# Designing a minibinder for a non-canonical purine NTP pyrophosphatase

The target is an archaeal non-canonical purine NTP pyrophosphatase.

Target sequence: MKVWFLTGNEGKVREAKKIFNQYNFQLEQMNLDYIEPQVDSIEEVAKEKMKQAIPCLPGGSDALFVEDAGLFVDALNDFPGVYSSYVLRTIGCQGIIRLLQHLRSEDLNADSRLRKARFEAVSGVYFQGKMEFFNGTCLGKISHKEFGENGFGFDPIFVPSDLDIDGNPAKSGDIGVISTHGETFGQISSDAKEKYSHRAKAVNKAISWLENQREHHK

Starting binder sequence: MDWRRVARGLIRRYGDDADKLKRHFRDAESMLADAKASGRLSQAQADEIMRAFDDEYKAAIRDLEDRR

Structure prediction before any mutation:
């Protein structure tokens, strides 16, 4: 089954393709002159992407995939959030670092609490008149400097929280069996990032829905 | 874009000391200067963001100084 992904972001395509290929879906990039809406949430952005992409779907047996994602920094009232792409292009990772430079503590737990952040993604899928939207979240914190050249976007300033064996955020006092040991998404491999990724979590839910639709059409 | 909401978030984290708020406002100016120098922001964009920060920080500083 061919799946069309409306995006101009090659990092998103690369990450989504790895997951879709494991389930025998052919992910193809759809590049349209998408009109970006002025809305308050990444979910509303994803819904608007879907609305604009549906008329352009090449075949009735093909599926459509859309996504929006953002970095949400607690100290900045969830900024940049839905504006993450604009903020990246304007003030960048360094701008976020500077806005937070006085939020620090010698106590590592307090330091982490002051710099709490999360990535969120919303994935939408459409097949033959039906659609659903799914979210994925990666908890973490903003590092004190940019580190690493891997990934994309705000990856050089985001340190994900440790995970337990099941891939859930590790509880305080527990050792996280999956840990970057304080490294950012910019410092780790794409395979390692996938274990934490908000995008991977949302994509996997979307693929599960799409597989159920393919099973019912056999 | 709601840069006023960003400024209010920062003020809430630091907002018990007028001298601290003045220092943090200068950090925002430095951030915008760097973004302009890198070509990421136009003068008009930087002015808009700076106006939002100026409005929020001056109000908060005035409130703290009035409470002394």
């Amino acid at each position: 089954m061919k799946v069309w992904f409306l995006t101009g972001n090659e990092g998103k395509v690369r990450e989504a393709k790895k997951i879709f290929n494991q389930y025998n879906f052919q992910l193809e990039q759809m590049n349209l002159d998408y009109i970006e809406p002025q809305v308050d949430s990444i979910e509303e952005v994803a819904k608007e992407k879907m609305k604009q992409a549906i008329p352009c779907l090449p075949g009735g047996s093909d599926a459509l995939f859309v996504e929006d994602a953002g970095l949400f920094v607690d100290a900045l009232n969830d900024f940049p959030g839905v504006y993450s792409s604009y903020v990246l292009r304007t003030i960048g990772c360094q701008g976020i670092i500077r806005l937070l430079q006085h939020l620090r503590s010698e106590d590592l737990n307090a330091d982490s609490r002051l710099r709490k952040a999360r990535f969120e993604a919303v994935s939408g899928v459409y097949f033959q008149g039906k659609m659903e939207f799914f979210n994925g979240t990666c908890l973490g914190k903003i590092s004190h400097k940019e580190f690493g050249e891997n990934g994309f976007g705000f990856d050089p300033i985001f340190v994900p929280s440790d995970l337990d064996i099941d891939g859930n955020p590790a509880k305080s006092g527990d050792i996280g069996v999956i840990s970057t040991h304080g490294e950012t998404f910019g410092q780790i491999s794409s395979d390692a990032k996938e274990k934490y990724s908000h995008r991977a979590k949302a994509v996997n839910k979307a693929i599960s829905w799409l597989e159920n639709q393919r099973e019912h059409h056999k | 874009m709601d840069w006023r909401r960003v400024a209010r978030g920062l003020i809430r984290r630091y907002g018990d000391d007028a001298d601290k708020l003045k220092r943090h406002f200068r950090d925002a100016e430095s951030m915008l200067a760097d973004a302009k120098a890198s070509g990421r922001l136009s003068q008009a964009q930087a002015d808009e963001i700076m106006r939002a920060f100026d409005d929020e920080y001056k109000a908060a500083i005035r409130d703290l100084e009035d409470r002394r």

All structures and outcomes here are computed predictions, untested by experiment.

## Round 1: M31Y and R40S

What is the expected effect of M31Y with R40S on binding? It is expected to fall sharply, so the starting design remains the running best.

The binder's M31, in helix 2, nestles among the target's I91, G95, R98 and L99, while loop residue R40 rests against the target's T90. The variant cannot be placed reliably. A rigid tyrosine may fit poorly where methionine flexes, but either mutation could be responsible.

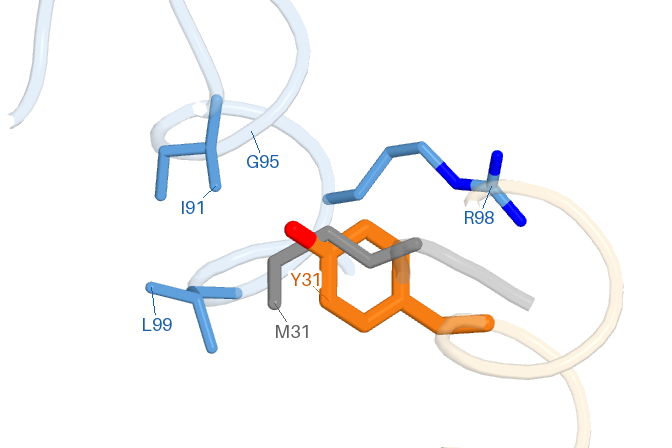
M31Y beside the target's I91, G95, R98 and L99, with the old side chain gray, the new one orange and target residues blue. Only one of the repeated predictions is pictured each time, with dashes for its possible hydrogen bonds; some don't hold up in repeat predictions, and the text doesn't count them.

## Round 2: V6I, R12M and S30I

Would swapping the running best for the V6I, R12M and S30I variant improve binding? No, it is a predicted setback.

In binder helix 1, I6 still meets the target's F79, but M12 cannot replace arginine's hydrogen bond to the target's N77, and R5 also loses hold of N77. In helix 2, I30 merely leans on the target's R98, which serine hydrogen-bonded. Losing these polar links plausibly explains the decline.

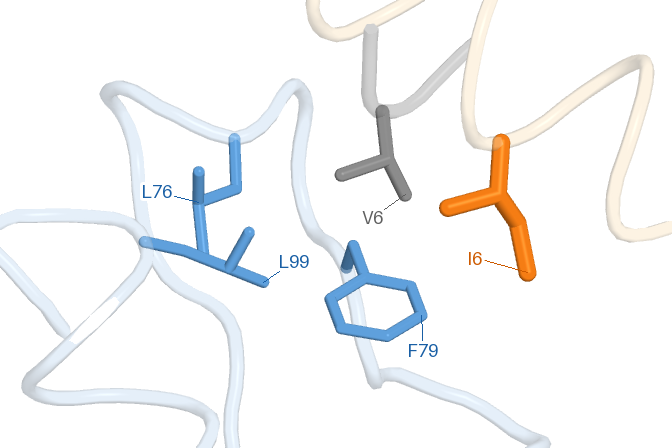
V6I with the target's L76, F79 and L99.

## Round 3: R13V

R13V: keep or toss? Either, since predicted binding is about the same. The running best retains arginine.

Both side chains reach from binder helix 1 to the target's A75 and L103, suggesting that nonpolar contact matters more here than charge.

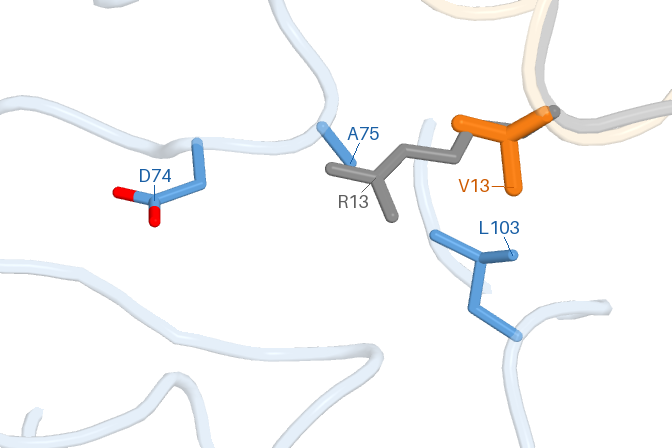
R13V with the target's D74, A75 and L103.

## Round 4: L41E

Is L41E an improvement or a regression over the running best? It is a large regression in predicted binding.

The binder's loop residue L41 lies against the target's T90, and with glutamate no dependable binding arrangement emerges. Putting a charge into this close contact is probably costly.

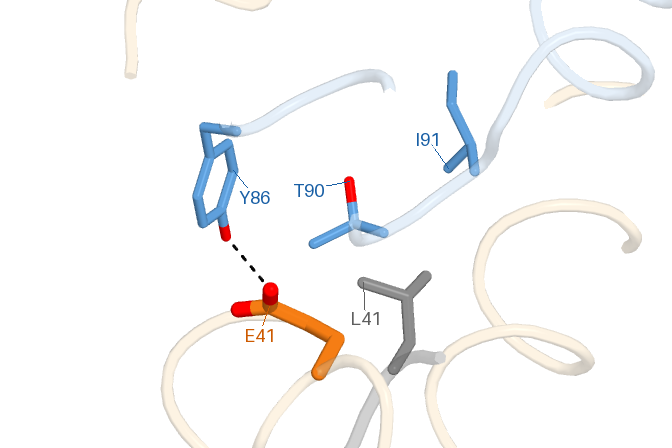
L41E with the target's Y86, T90 and I91.

## Round 5: K20L and H24F

How are K20L and H24F together expected to affect binding? They are expected to enhance it, and the variant becomes the running best.

Both sit in binder helix 2. L20 grazes the target's H102, where lysine had no lasting contact. F24 keeps histidine's contact with H102 and adds the target's L99, a natural partner for a nonpolar ring.

The binder also shifts: its W3 gains the target's Y86, its R5 trades the target's N77 for a salt bridge to the target's D40, and its L10 leaves L99. Neither mutation can take sole credit.

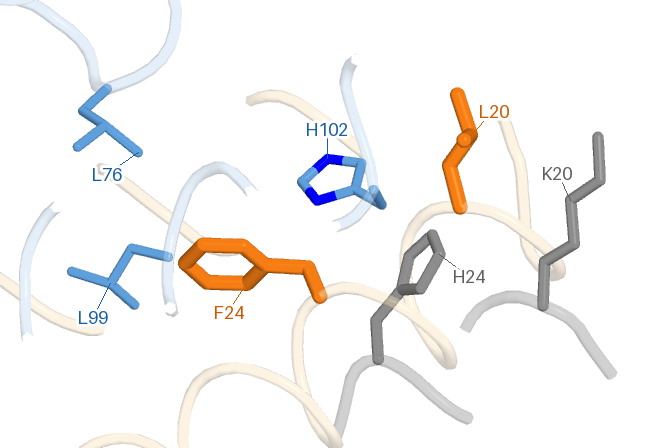
H24F and K20L with the target's L76, L99 and H102.

## Round 6: L20F

Would adopting L20F improve on the running best? No, the prediction is a major setback.

Phenylalanine, like leucine, only brushes the target's H102. Meanwhile the binder's D27 loses its hydrogen bond to H102, and its A35 leaves the target's I91. The bulkier ring may disturb how helix 2 sits.

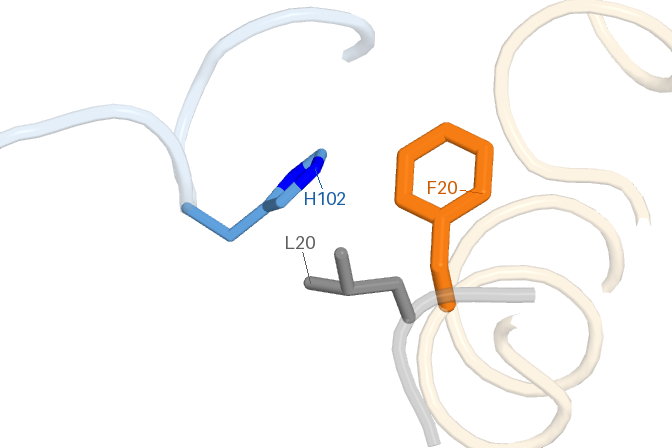
L20F with the target's H102.

## Round 7: Y14K

Keep or toss Y14K? Keep, because predicted binding improves. This is the new running best.

From binder helix 1, lysine hydrogen-bonds to the target's H102, as tyrosine did. The binder's L20 and D27 now press against H102, and its R13 reaches the target's N77. The benefit may come from these neighbors settling closer.

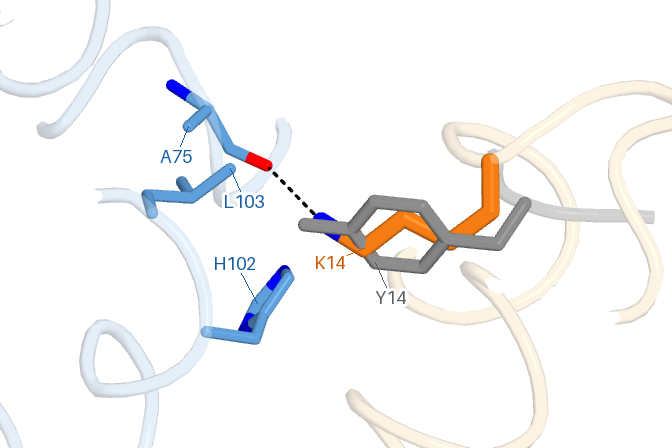
Y14K with the target's A75, H102 and L103.

## Round 8: R23S and L41A

Does R23S with L41A advance or regress from the running best? It is predicted to regress badly.

At binder position 23, arginine and serine both just skim the target's H102. In the loop, alanine hardly reaches the target's T90, which leucine covered. The binder's M1, F24 and D27 also lose contacts. The result fits a need for nonpolar bulk at 41, though R23S may contribute.

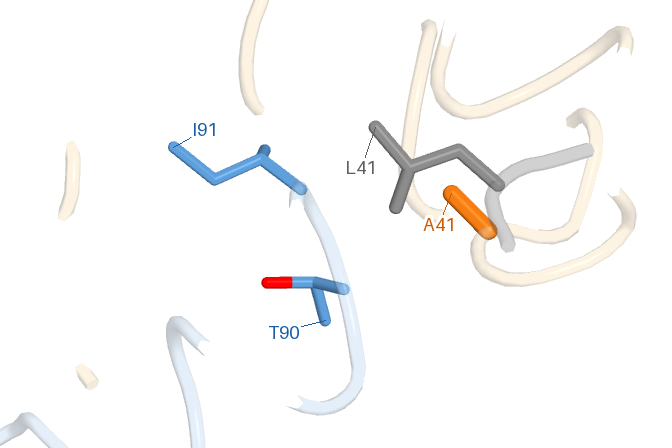
L41A with the target's T90 and I91.

## Round 9: M1L, V6Y and D27Q

What should M1L, V6Y and D27Q do to binding? They are expected to diminish it greatly.

At the binder's N-terminus, leucine keeps the target's Y83 and Y86 but drops F79 and V87. Y6 meets the same target rings as valine, F79 and Y83. In helix 2, Q27 still hydrogen-bonds to the target's H102 but gives up L99, and the binder's F24 leaves H102. These nonpolar losses may outweigh hydrogen bonds gained elsewhere.

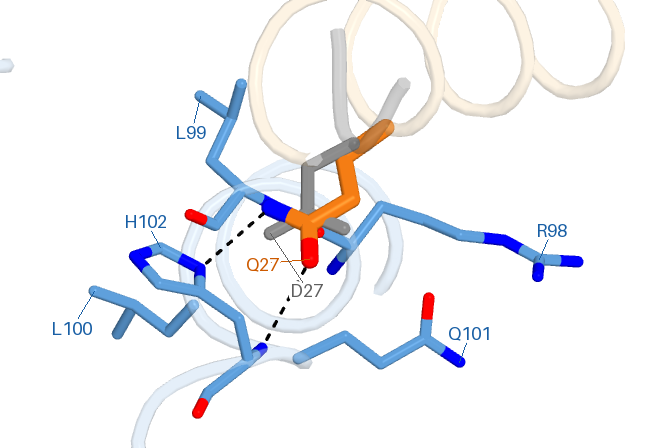
D27Q with the target's R98, L99, L100, Q101 and H102.

## Round 10: G9H

Would the G9H variant serve better than the running best? No, predicted binding weakens.

Glycine in binder helix 1 lies just within reach of the target's N77. Histidine adds contact there and a hydrogen bond to N77's backbone, but the binder's M1 loses the target's F79 and V87, and its R13 loses a hydrogen bond to the target's D74. Making room for the ring may displace the helix.

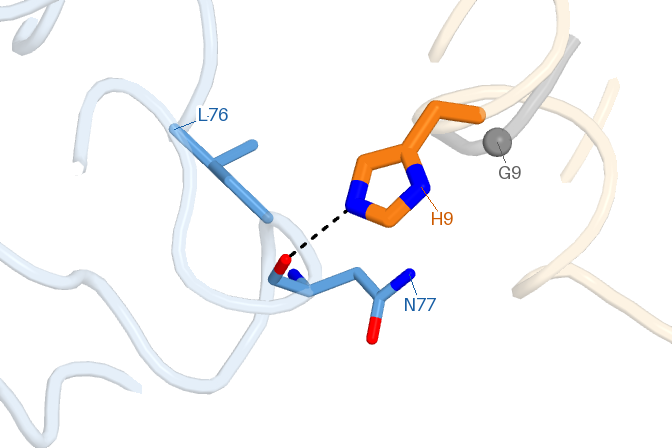
G9H with the target's L76 and N77.

## Round 11: L10A, K14Y and D27N

L10A, K14Y and D27N: keep or toss? Keep, as modelled binding improves. All three enter the running best.

In binder helix 1, A10 gives up the target's L76 and only grazes N77, while the restored Y14 both hydrogen-bonds to the target's H102 and rests against it. In helix 2, N27 reduces aspartate's broad contact with the target's R98, L99, Q101 and H102 to hydrogen bonding with H102. The mostly shrinking contacts do not explain the gain, and no single mutation can claim it.

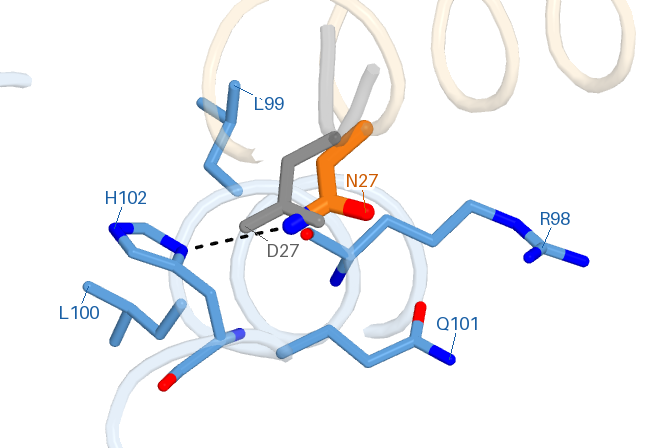
D27N with the target's R98, L99, L100, Q101 and H102.

## Round 12: M31I and R40W

Is M31I with R40W a step forward or back? It is predicted to be a long step back.

The binder's M31 had filled the patch around the target's G95, and its R40 lay along the target's R89 and T90. With stiffer side chains replacing both, the model finds no trustworthy placement, so their effects cannot be separated.

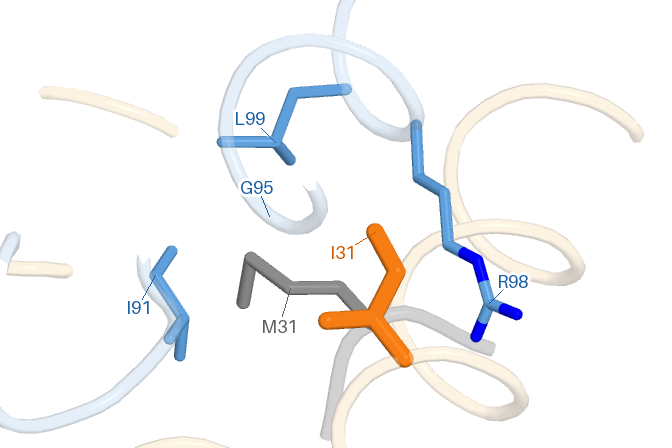
M31I with the target's I91, G95, R98 and L99.

## Round 13: F24M

What effect is F24M expected to have on binding? A steep decline is expected.

Methionine at binder position 24 keeps the target's L99 but loses H102, and new contacts from the binder's N27 do not compensate. A flat ring seems better able to span both target residues.

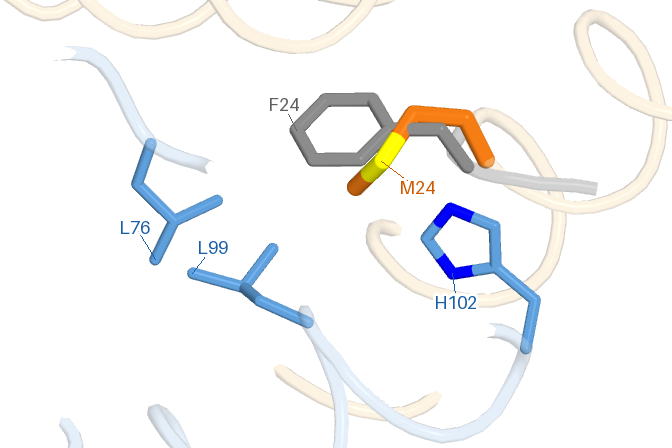
F24M with the target's L76, L99 and H102.

## Round 14: R40H

Would switching to R40H improve binding? No, it is a predicted setback.

Histidine in the binder's loop touches the target's T90 but no longer R89, suggesting that arginine's reach matters. The binder's G9 also loses its backbone hydrogen bond to the target's N77, although M1, A10 and Y14 gain contacts.

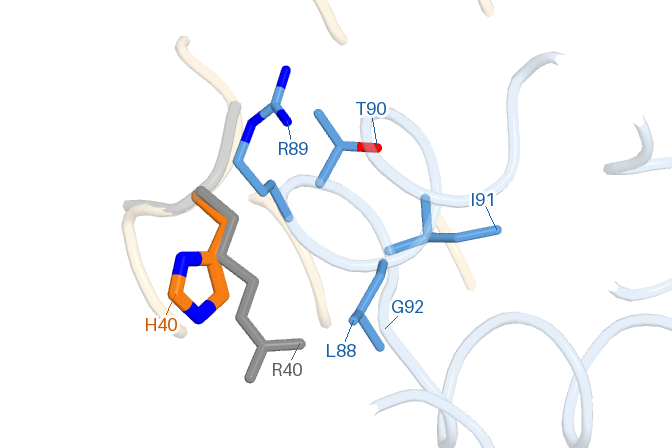
R40H with the target's L88, R89, T90, I91 and G92.

## Round 15: N27D

Should N27D be kept or tossed? Toss it, since predicted binding worsens markedly.

Aspartate still hydrogen-bonds to the target's H102 and adds contact with Q101. However, the binder's Y14 loses H102 entirely, and its G9 loses the bond to the target's N77. In this background, a neutral amide may share H102 with tyrosine more easily than a charged group can.

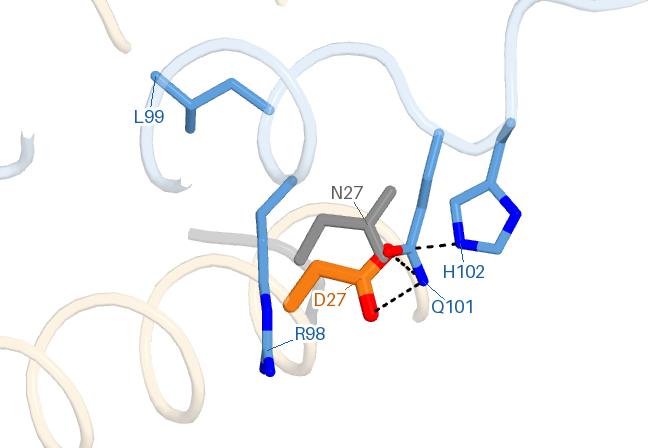
N27D with the target's R98, L99, Q101 and H102.

## Round 16: M31I and A35Y

Is M31I with A35Y an improvement or a regression? It is a severe predicted regression.

In binder helix 2, I31 touches the same target residues as methionine, and Y35 adds hydrogen bonds to the backbone of the target's I91 and G95. But the binder shifts, its M1 and W3 leaving the target's F79. Tyrosine may be too large here, though isoleucine could share the blame.

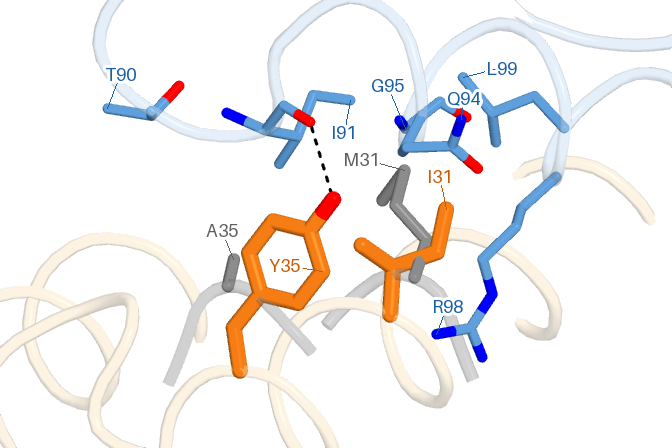
M31I and A35Y with the target's T90, I91, Q94, G95, R98 and L99.

## Round 17: M1W, F24Y and R40Q

What is the outlook for binding with M1W, F24Y and R40Q? It is expected to drop heavily.

These mutations alter the binder's contacts with the target's F79, Y83 and Y86, with L99 and H102, and with R89 and T90, respectively. No credible complex is predicted, leaving the cause unresolved.

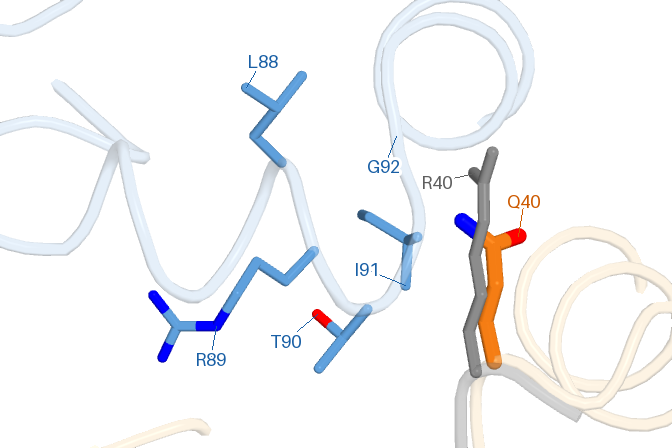
R40Q with the target's L88, R89, T90, I91 and G92.

## The overall best design

The round 11 design is the best overall, with a confidently modelled interface and far better predicted binding than the start. Its net mutations are L10A, K20L, H24F and D27N.

Final sequence: MDWRRVARGAIRRYGDDADLLKRFFRNAESMLADAKASGRLSQAQADEIMRAFDDEYKAAIRDLEDRR

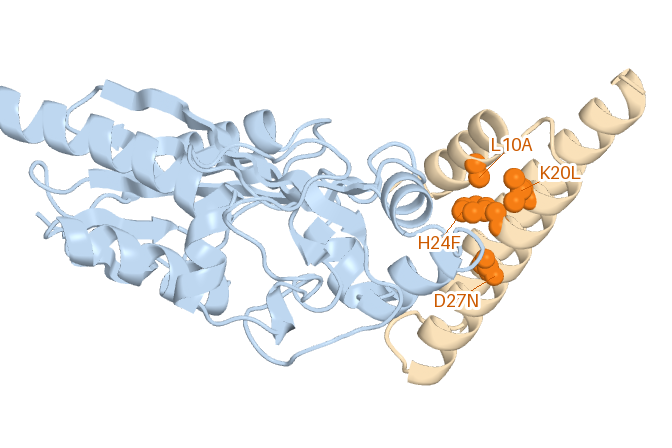
The final complex, with the target pale blue, the binder pale orange and side chains that differ from the start as orange spheres.

## What this target wants

Around the target's L99 and H102, the predictions favor a phenyl ring at binder position 24, a short neutral amide at 27, and leucine over phenylalanine at 20. A hydrogen-bonding residue at 14 completes this group. Tyrosine and lysine each appear in an improved design, so that choice may depend on the neighbors.

Along the target's R89 to R98 stretch, they favor a long arginine at binder position 40 and nonpolar leucine at 41. The binder's flexible M31 and small A35 meet the target's I91, and its D34 forms a salt bridge with R98. Mutations at 31 and 35 fare poorly, but are tried only in combinations.

The binder's nonpolar M1, W3 and V6 cover the target's aromatic patch of F79, Y83 and Y86. Glycine is favored over histidine at 9, beside the target's N77, while position 13 tolerates valine.

The predictions argue against a negative charge at 41 or, in the final background, at 27, and against added bulk that gains a local contact while loosening the rest of the interface.